Q: Which surface of the target does the binder cover?

A: The target is a DUF4375 domain-containing protein from Bifidobacterium, possibly just one domain of it. The modelled site is mostly helical, with some strand and loop residues. Every structure and outcome here comes from computation, not from measurement.

Q: Here is the target: MLKIEKTLKELRDLQNTLHELGIEMSIKDADAETKSDYEDAAMTIDVYEPCRCFAWVGMDGVIHMRWNSYPDAFAWFRMNLLLDLARGYMLKADNITKSWTHLRRDLDGQADEMPLPDKLAGRKAEYEDAANRLRDLIKADPIAMDLSPYECERLERFLRDPQKERLLEYDPDDPFYRNMFNRSLIDRDGLTELGRKAMERYVASA

And here is the starting design, an 82-residue minibinder: MRRRRREEFIEAKIAEALDAFELFIEAFEEERGGEPISDEEFDRLAGFFKYDYDDDDDEFREYLYQAIDEILRRRRRRRRRR

Co-folded model of the target and the binder:
């Protein structure tokens, strides 16, 4: 089986998985505009909701997304796409609260955080539920526990910090903490049991 | 490139912002026990979306401004025709 055929089979399986979650991922022949930017592109992958994700498959069957290529690691492409989509829903949920608070501050001088009206709270909860379903898929994949050396060093620093709960509260939009949270390796209480096992696994492989 | 793909990106972001605009209208109506948003509240909400809706993309902001402004013009025409 050609490598591109194996890649497309894995993409179709992912497409079906995302469809069951209400996420439409298109897989199409690369058009002339794409080939102008990436001359060896054979296929494009697009998601528009919950956020814009774009990837392309080369004639050699290698997937590319942003600045990364995945020559031997479809599982990491899948993982990074799921993380991006979970982030997309989390940002949509957060934007409801930020925008409503900003608007009410501008209109009536509200300085304190206000409870969301029921319609906004409901929409926010829908986005949070969607993000949690993606987090369940991420958690179920064993590679979520595969730490890079940088990630392990960063988690060790976090654990040694006497104000680690404050770090999570202070910088909730830090890409590292968001990644670890969506992989279920940390939560608001600190390192999870999966996070502990991931660090032990990394040390054992050294 | 990228003109068609960028247009699709901007169209998706506009649709999301306009959905949020309508959702905020519904939130005002909820606070008022189901009564329609007032013209003053509507004009303020529209101004917020035209100038203050948080997004980093200048092209998106310009298109959103135009979309909201068209909604305002259509609403003002309906009020004058009563």
């Amino acid at each position: 089986m050609l490598k591109i055929e194996k890649t497309l089979k894995e993409l179709r399986d992912l497409q079906n998985t995302l469809h069951e979650l209400g996420i439409e991922m298109s897989i199409k022949d690369a058009d002339a505009e794409t080939k102008s930017d990436y001359e060896d592109a054979a296929m494009t992958i697009d998601v528009y909701e919950p956020c814009r994700c774009f990837a392309w498959v080369g004639m050699d069957g290698v997937i590319h997304m942003r600045w990364n290529s995945y020559p031997d690691a479809f599982a990491w492409f899948r993982m990074n796409l799921l993380l991006d989509l979970a982030r997309g829903y989390m940002l949509k949920a957060d934007n409801i609260t930020k925008s409503w608070t900003h608007l009410r501050r501008d209109l009536d001088g509200q300085a304190d955080e206000m409870p969301l009206p029921d319609k906004l709270a409901g929409r926010k909860a829908e986005y949070e539920d969607a993000a949690n379903r993606l987090r369940d898929l991420i958690k179920a994949d064993p590679i979520a526990m595969d730490l890079s050396p940088y990630e392990c060093e960063r988690l060790e620093r976090f654990l040694r910090d006497p104000q680690k709960e404050r770090l999570l509260e202070y910088d909730p939009d830090d890409p590292f903490y968001r990644n670890m949270f969506n992989r279920s390796l940390i939560d608001r209480d600190g390192l999870t049991e999966l996070g502990r096992k991931a660090m032990e696994r990394y040390v054992a492989s050294a | 490139m990228r003109r068609r793909r960028r247009e699709e990106f901007i169209e998706a972001k506009i649709a999301e912002a306009l959905d949020a605009f309508e959702l905020f209208i519904e939130a005002f109506e909820e606070e008022r026990g189901g009564e329609p948003i007032s013209d003053e509240e509507f004009d303020r909400l529209a101004g917020f979306f035209k100038y203050d809706y948080d997004d980093d993309d200048d092209e998106f902001r310009e298109y959103l401004y135009q979309a909201i402004d068209e909604i305002l013009r259509r609403r003002r025409r309906r009020r004058r025709r009563r």

Is Phe49Tyr predicted to make the binder stick better?

A: No, predicted binding gets worse. The substitution adds a hydroxyl to a ring in the binder's second helix. Neither this variant nor the start can be placed reliably on the target, so no contacts explain the drop.

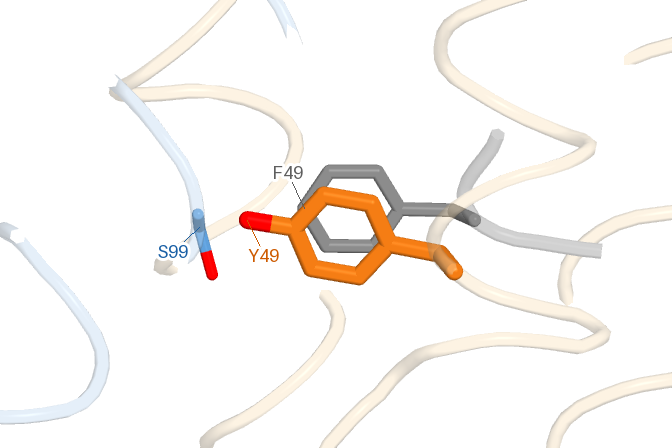
Phe49Tyr with the target's Ser99, showing the old side chain in gray, the new one in orange and target residues in blue. These views use one predicted model apiece and draw its polar contacts as dashes; a bond that most other predictions lack is treated as absent in the text.

Q: Give me a call on Glu8Lys: keep, cut or indifferent?

A: Keep; predicted binding improves, making this the best design so far. The binder now takes a defined position, with Lys8 in its first helix lying against the target's Tyr48. Lysine's long carbon chain may suit that ring, though its charge sits unfavorably near the target's Lys28. With no reliable earlier placement to compare, the reason stays uncertain.

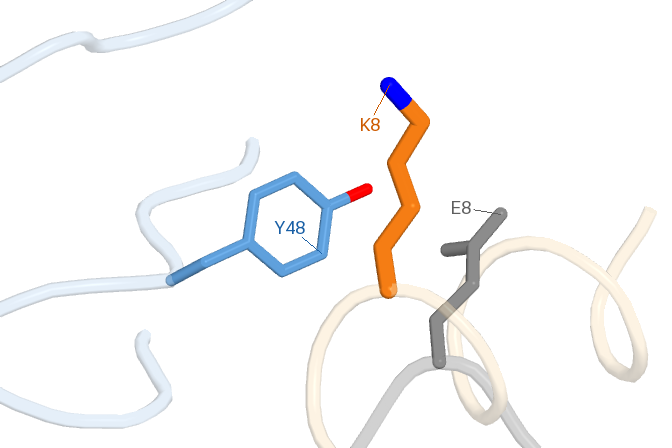
Glu8Lys with the target's Tyr48.

Q: Relative to that design, would Phe9Glu be expected to raise or lower binding?

A: Neither; predicted binding is about the same, so Phe9 stays. Both side chains rest against the target's Tyr48 and Arg52, suggesting that a ring is not essential here. The binder's Arg5 gains a salt bridge to the target's Asp31 but also approaches the like-charged Arg52.

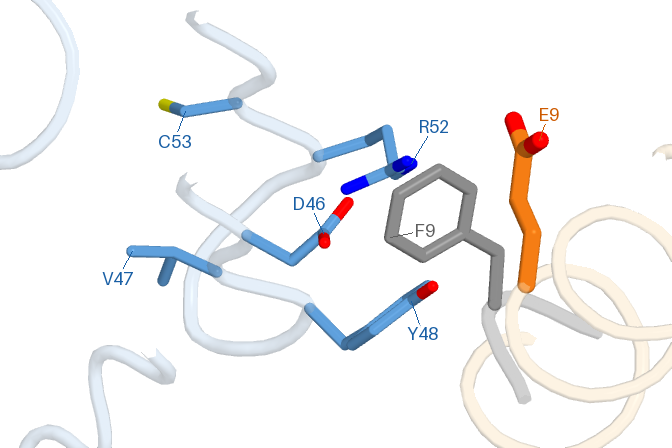
Phe9Glu with the target's Asp46, Tyr48 and Arg52.

Q: Does Arg2Lys/Tyr51Arg outperform the best design so far?

A: Yes, it is predicted to, and both substitutions carry forward. Arg2, in the binder's opening loop, forms salt bridges with the target's Glu33 and Asp37, whereas Lys2 only grazes Glu33. Position 51, in the second helix, has no lasting target contact either way. The binder's Glu31 newly meets the target's Pro117, but the contacts do not really explain the gain, and neither substitution can take sole credit.

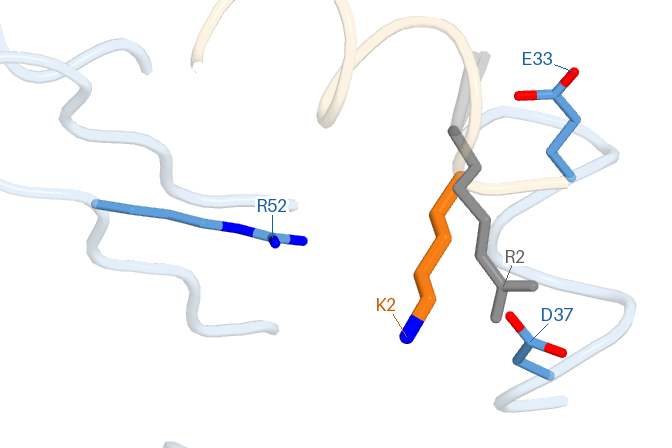
Arg2Lys with the target's Glu33, Asp37 and Arg52.

Q: Is Met1Lys/Asp19Tyr expected to help the binder hold on?

A: No, predicted binding is far worse, with no dependable placement. Met1 only brushes the target's Glu33, while Asp19, in the first helix, pairs with the target's Arg123. Neutral tyrosine cannot make that salt bridge, a plausible cause, though the two substitutions are not separated.

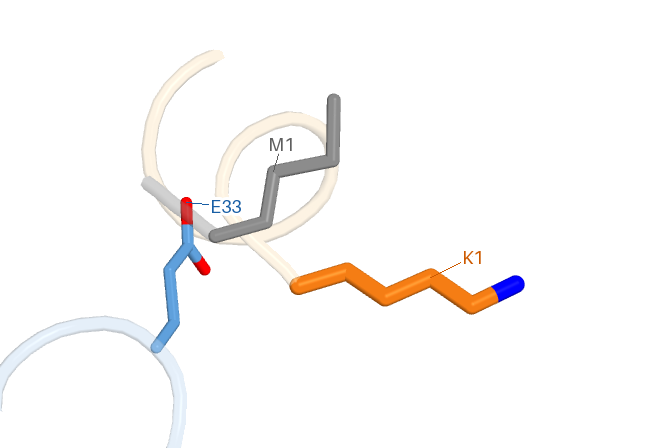
Met1Lys with the target's Glu33.

Q: Keep or cut Arg5Phe/Glu30Asn?

A: Cut; computed binding falls sharply and the binder's position becomes uncertain. These residues sit at opposite ends of the first helix. Arg5 forms a salt bridge with the target's Asp46 and lies against its Tyr48 and Phe54. Glu30 hydrogen-bonds to the target's backbone at Asp118 and Lys119. Disturbing either end could be responsible.

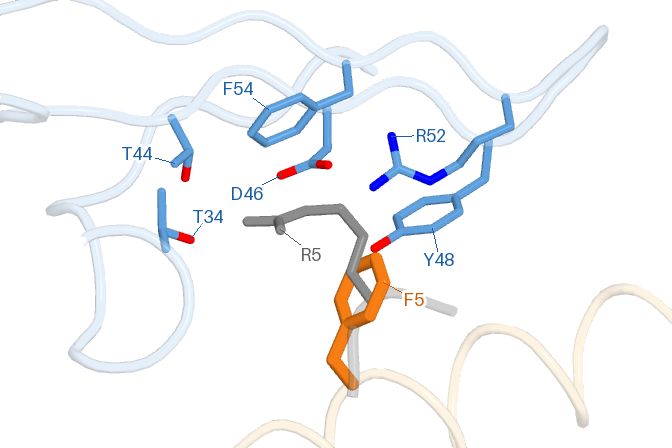
Arg5Phe with the target's Asp46, Tyr48 and Phe54.

Q: Which way would Asp19Gln/Leu23Gln move predicted binding?

A: Far down, most likely, and no trustworthy arrangement emerges. Glutamine lacks the charge that Asp19 offers the target's Arg123. It is also more polar than Leu23, which nestles one turn along against the target's Lys119, Leu120 and Arg123. Either loss could matter.

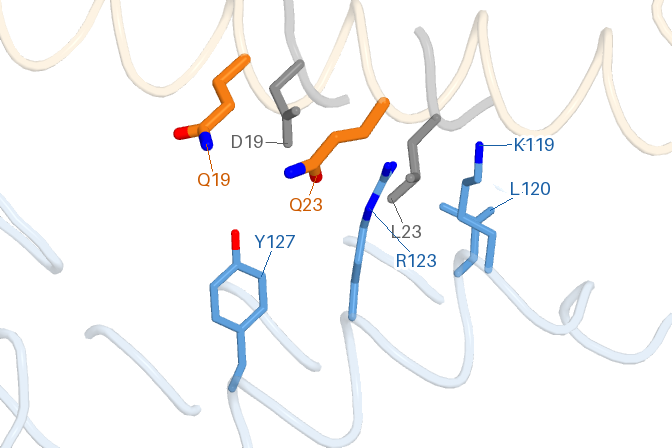
Asp19Gln/Leu23Gln with the target's Lys119, Leu120 and Arg123.

Q: Does Arg5Gln do better than the best design so far?

A: No, it is predicted to do far worse, and the binder no longer settles in a clear position. This isolates position 5. Glutamine is shorter and neutral, so the likely loss is arginine's combination of a charge for the target's Asp46 and a long side chain to lay against Tyr48 and Phe54.

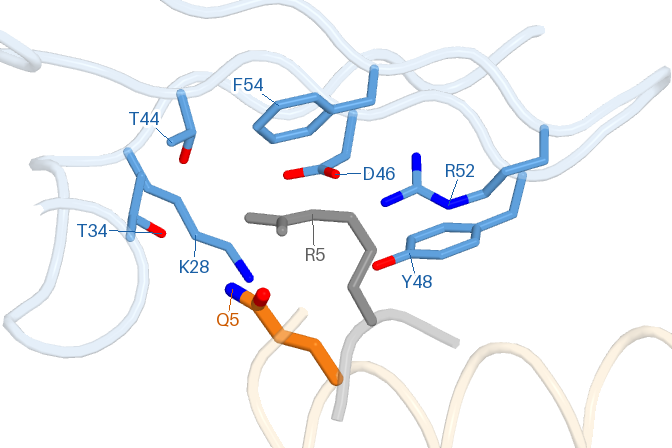
Arg5Gln with the target's Asp46, Tyr48 and Phe54.

Q: Is Phe24Tyr predicted to tighten binding?

A: No, it greatly weakens modelled binding. Phe24, in the first helix, fits against the target's Ser99, Trp100, Leu103 and Leu120, while tyrosine keeps only Ser99 and Leu120. The binder's Glu16, Phe28 and Glu30 also lose contacts, despite new polar ones from its Arg44 and Arg51. The hydroxyl probably suits this largely nonpolar patch poorly and shifts the binder.

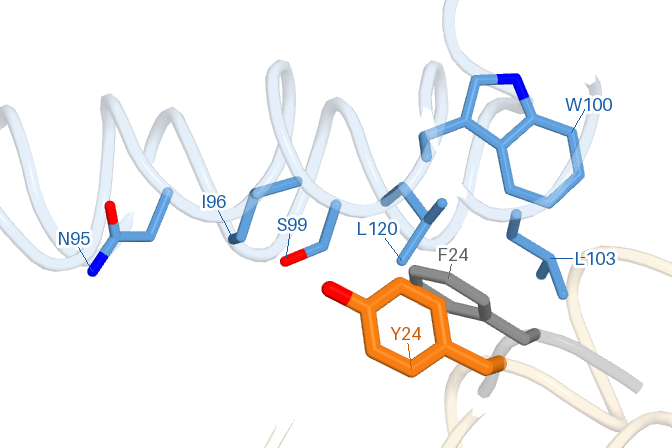
Phe24Tyr with the target's Ser99, Trp100, Leu103 and Leu120.

Q: What is your call on Glu16His?

A: Cut; predicted binding worsens. In the first helix, histidine replaces a salt bridge to the target's Lys92 with a hydrogen bond. The binder's Phe28 also slips off the target's Trp100 and Leu103. Those losses seem to outweigh relief from the target's like-charged Glu49 and new polar contacts from the binder's Lys2 and Arg51.

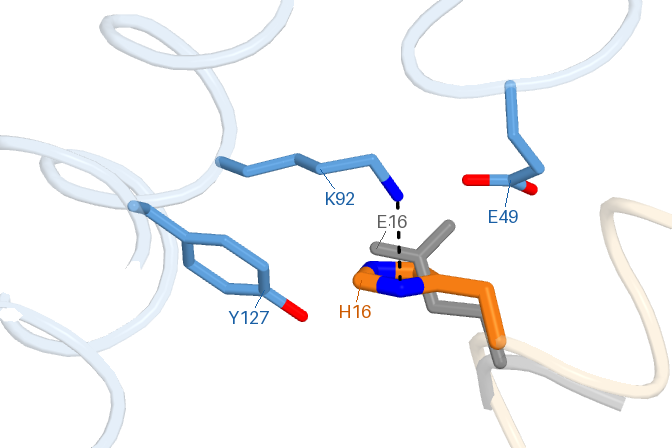
Glu16His with the target's Glu49 and Lys92.

Q: Would Glu26Ala/Glu30Leu be expected to raise or lower binding?

A: It is expected to lower it greatly, leaving the binding arrangement unresolved. Late in the first helix, Glu26 rests against the target's Lys119, which alanine may be too short to reach. Leucine's side chain cannot make Glu30's hydrogen bonds to the target's backbone. Their shares of the loss are unknown.

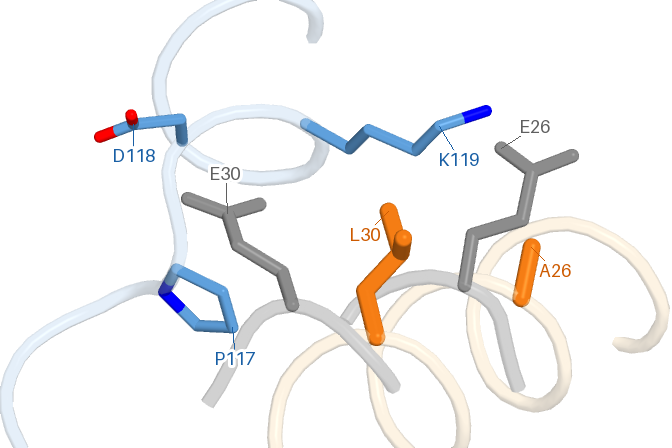
Glu26Ala/Glu30Leu with the target's Pro117, Asp118 and Lys119.

Q: Does Glu16Gln/Phe24Trp beat the best design so far?

A: No, it falls far behind in the predictions, without a reliable placement. Glutamine removes the charge facing the target's Lys92, and tryptophan may be too bulky for the space by the target's Trp100 and Leu103. Both fit the earlier results at these positions, but neither is isolated.

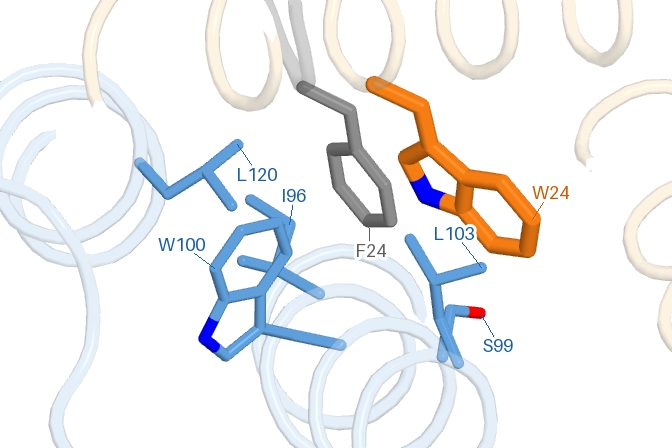
Phe24Trp with the target's Ser99, Trp100, Leu103 and Leu120.

Q: Does Arg5Trp/Asp19Tyr give a better modelled grip?

A: No, the computed grip is much weaker, and the binder's location is unclear. Two neutral rings replace the charges that pair with the target's Asp46 and Arg123. Added aromatic surface apparently does not make up for those salt bridges.

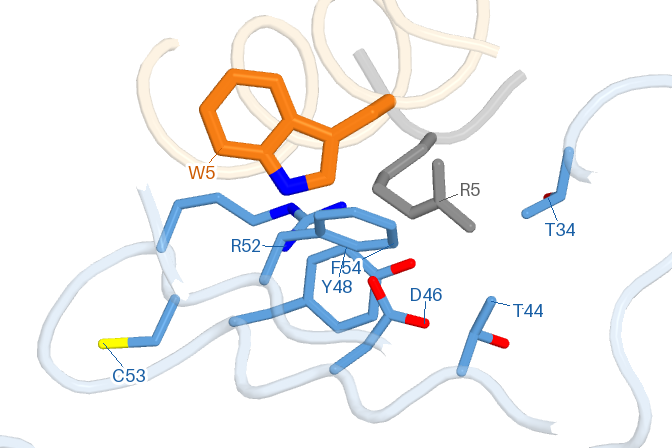
Arg5Trp with the target's Asp46, Tyr48 and Phe54.

Q: Keep, cut or indifferent on Ala20Met?

A: Keep; predicted binding improves greatly, and this becomes the best design so far. Ala20, midway along the first helix, makes no consistent target contact, whereas methionine reaches the target's Ile96. Its flexible, nonpolar side chain probably fills a gap and extends the hydrophobic contact around the binder's Leu23 and Phe24.

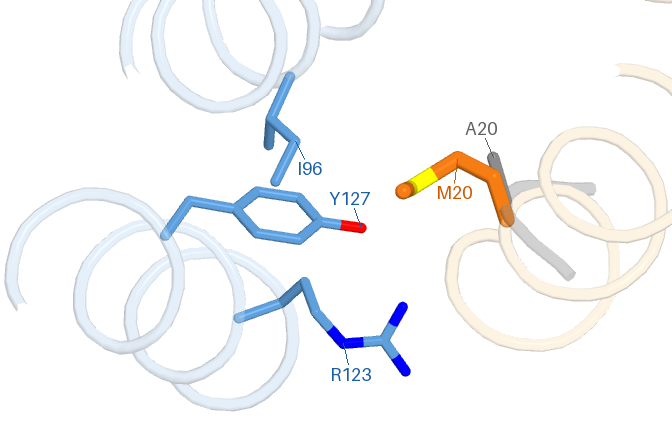
Ala20Met with the target's Ile96, Arg123 and Tyr127.

Q: Against that design, would Phe48Leu be expected to raise or lower binding?

A: It is predicted to lower it by a lot. From the binder's second helix, Phe48 covers the target's Ser99, His102 and Leu103, but leucine reaches only Leu103. The binder's Glu26, Ala27 and Phe28 lose contacts too, and a new salt bridge from its Arg51 to the target's Asp106 does not compensate. The broad ring seems to help seat both helices.

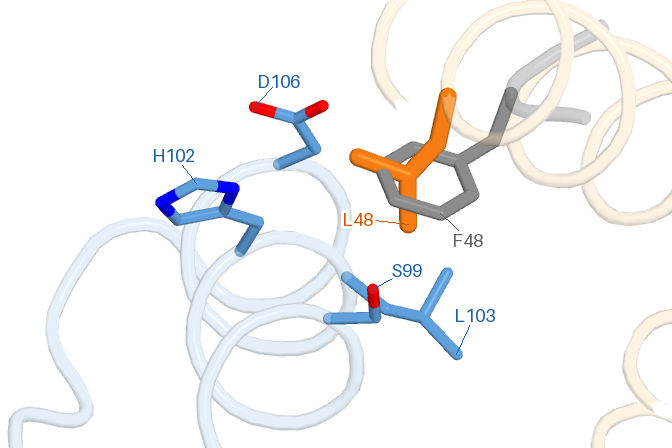
Phe48Leu with the target's Ser99, His102 and Leu103.

Q: Does Arg3Lys/Arg5Phe outperform the best design so far?

A: No, it is predicted to underperform badly. Loop position 3 goes from skimming the target's Glu33 to making a backbone hydrogen bond with it. Phe5 touches the target's Asp46, Tyr48, Arg52 and Phe54 but cannot form the salt bridge, and the binder's Glu26 and Tyr53 lose contacts. Although position 5 is not isolated here, this suggests that surface contact cannot replace its charge.

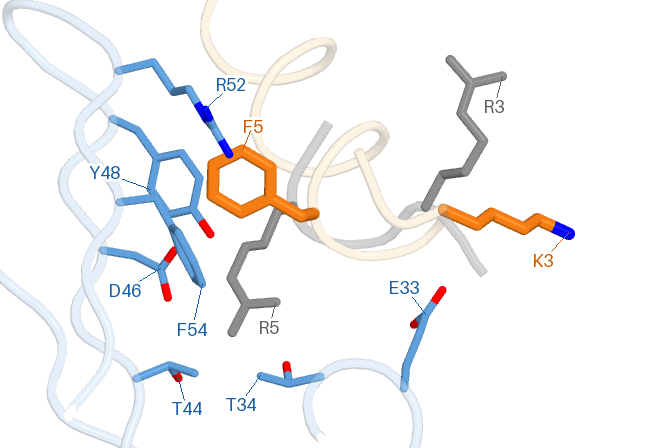
Arg3Lys/Arg5Phe with the target's Glu33, Asp46, Tyr48 and Phe54.

Q: Is Arg5Gln/Phe9Tyr predicted to make the binder stick better?

A: No, modelled binding is much worse. Tyr9 keeps phenylalanine's contacts with the target's Tyr48 and Arg52, but Gln5 retains only the target's Phe54. The binder's Glu26 and Tyr53 again lose contacts, while its Arg51 gains a salt bridge. Arg5Gln is the likelier cause, given its large effect alone on an earlier design.

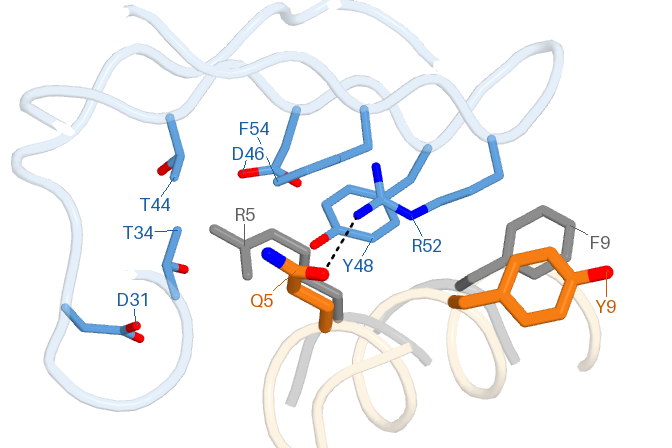
Arg5Gln/Phe9Tyr with the target's Asp46, Tyr48, Arg52 and Phe54.

Q: And your call on Glu16Asp/Asp19Glu?

A: Cut; predicted binding worsens. The salt bridges to the target's Lys92 and Arg123 both survive, but Asp16 sits near the target's like-charged Glu49. That repulsion or the altered side-chain lengths may matter; the contacts do not settle it.

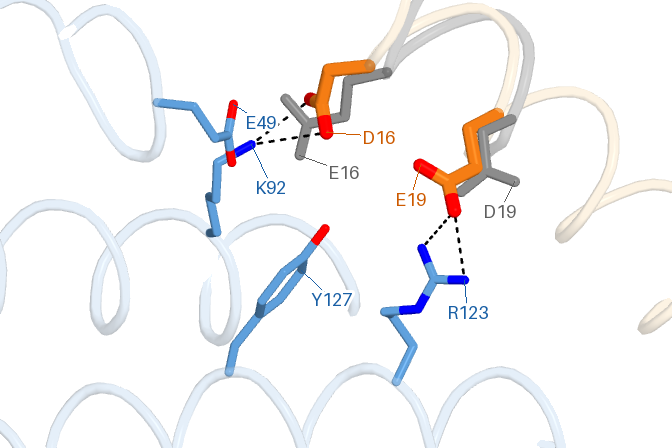
Glu16Asp/Asp19Glu with the target's Glu49, Lys92 and Arg123.

Q: Which design is best overall?

A: The one carrying Arg2Lys/Glu8Lys/Ala20Met/Tyr51Arg. It is predicted to bind far better than the start, with a confidently modelled interface.

Its sequence is: MKRRRREKFIEAKIAEALDMFELFIEAFEEERGGEPISDEEFDRLAGFFKRDYDDDDDEFREYLYQAIDEILRRRRRRRRRR

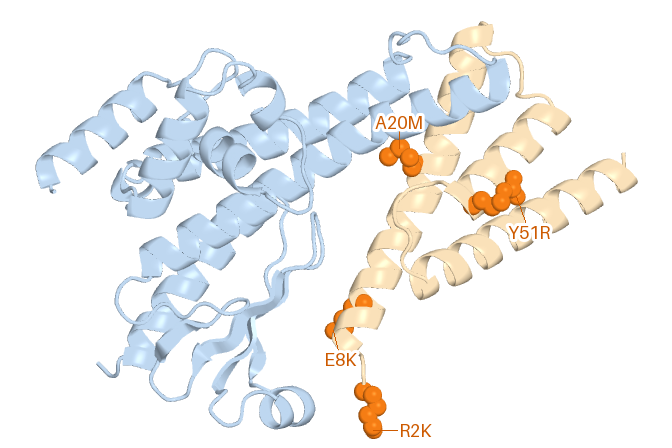
The whole final complex, with the target in pale blue, the binder in pale orange and side chains that differ from the start as orange spheres.

Q: What does this target want from a binder?

A: The predictions favor a nonpolar center flanked by matched charges. At the center, the binder's Met20 reaches the target's Ile96, while Phe24 and Phe48 cover the patch around the target's Ser99 and Leu103. The binder's Leu23, Ala27, Phe28 and Leu45 extend that contact, although none is varied alone.

Around the center, they favor the binder's Arg5 against the target's Asp46, Lys8 by the target's Tyr48, and Glu16 against the target's Lys92. The binder's Asp19, Glu26 and Glu30 engage the target's Arg123, Lys119 and nearby backbone, but the evidence for keeping them comes only from paired substitutions. Position 9 tolerates either phenylalanine or glutamate.

The predictions argue against neutral residues at binder positions 5 and 16, a hydroxyl or probably extra bulk on Phe24, and shrinking Phe48 to leucine. They also warn against trading central packing for a peripheral salt bridge: the one from the binder's Arg51 to the target's Asp106 appears in several variants predicted to be weaker.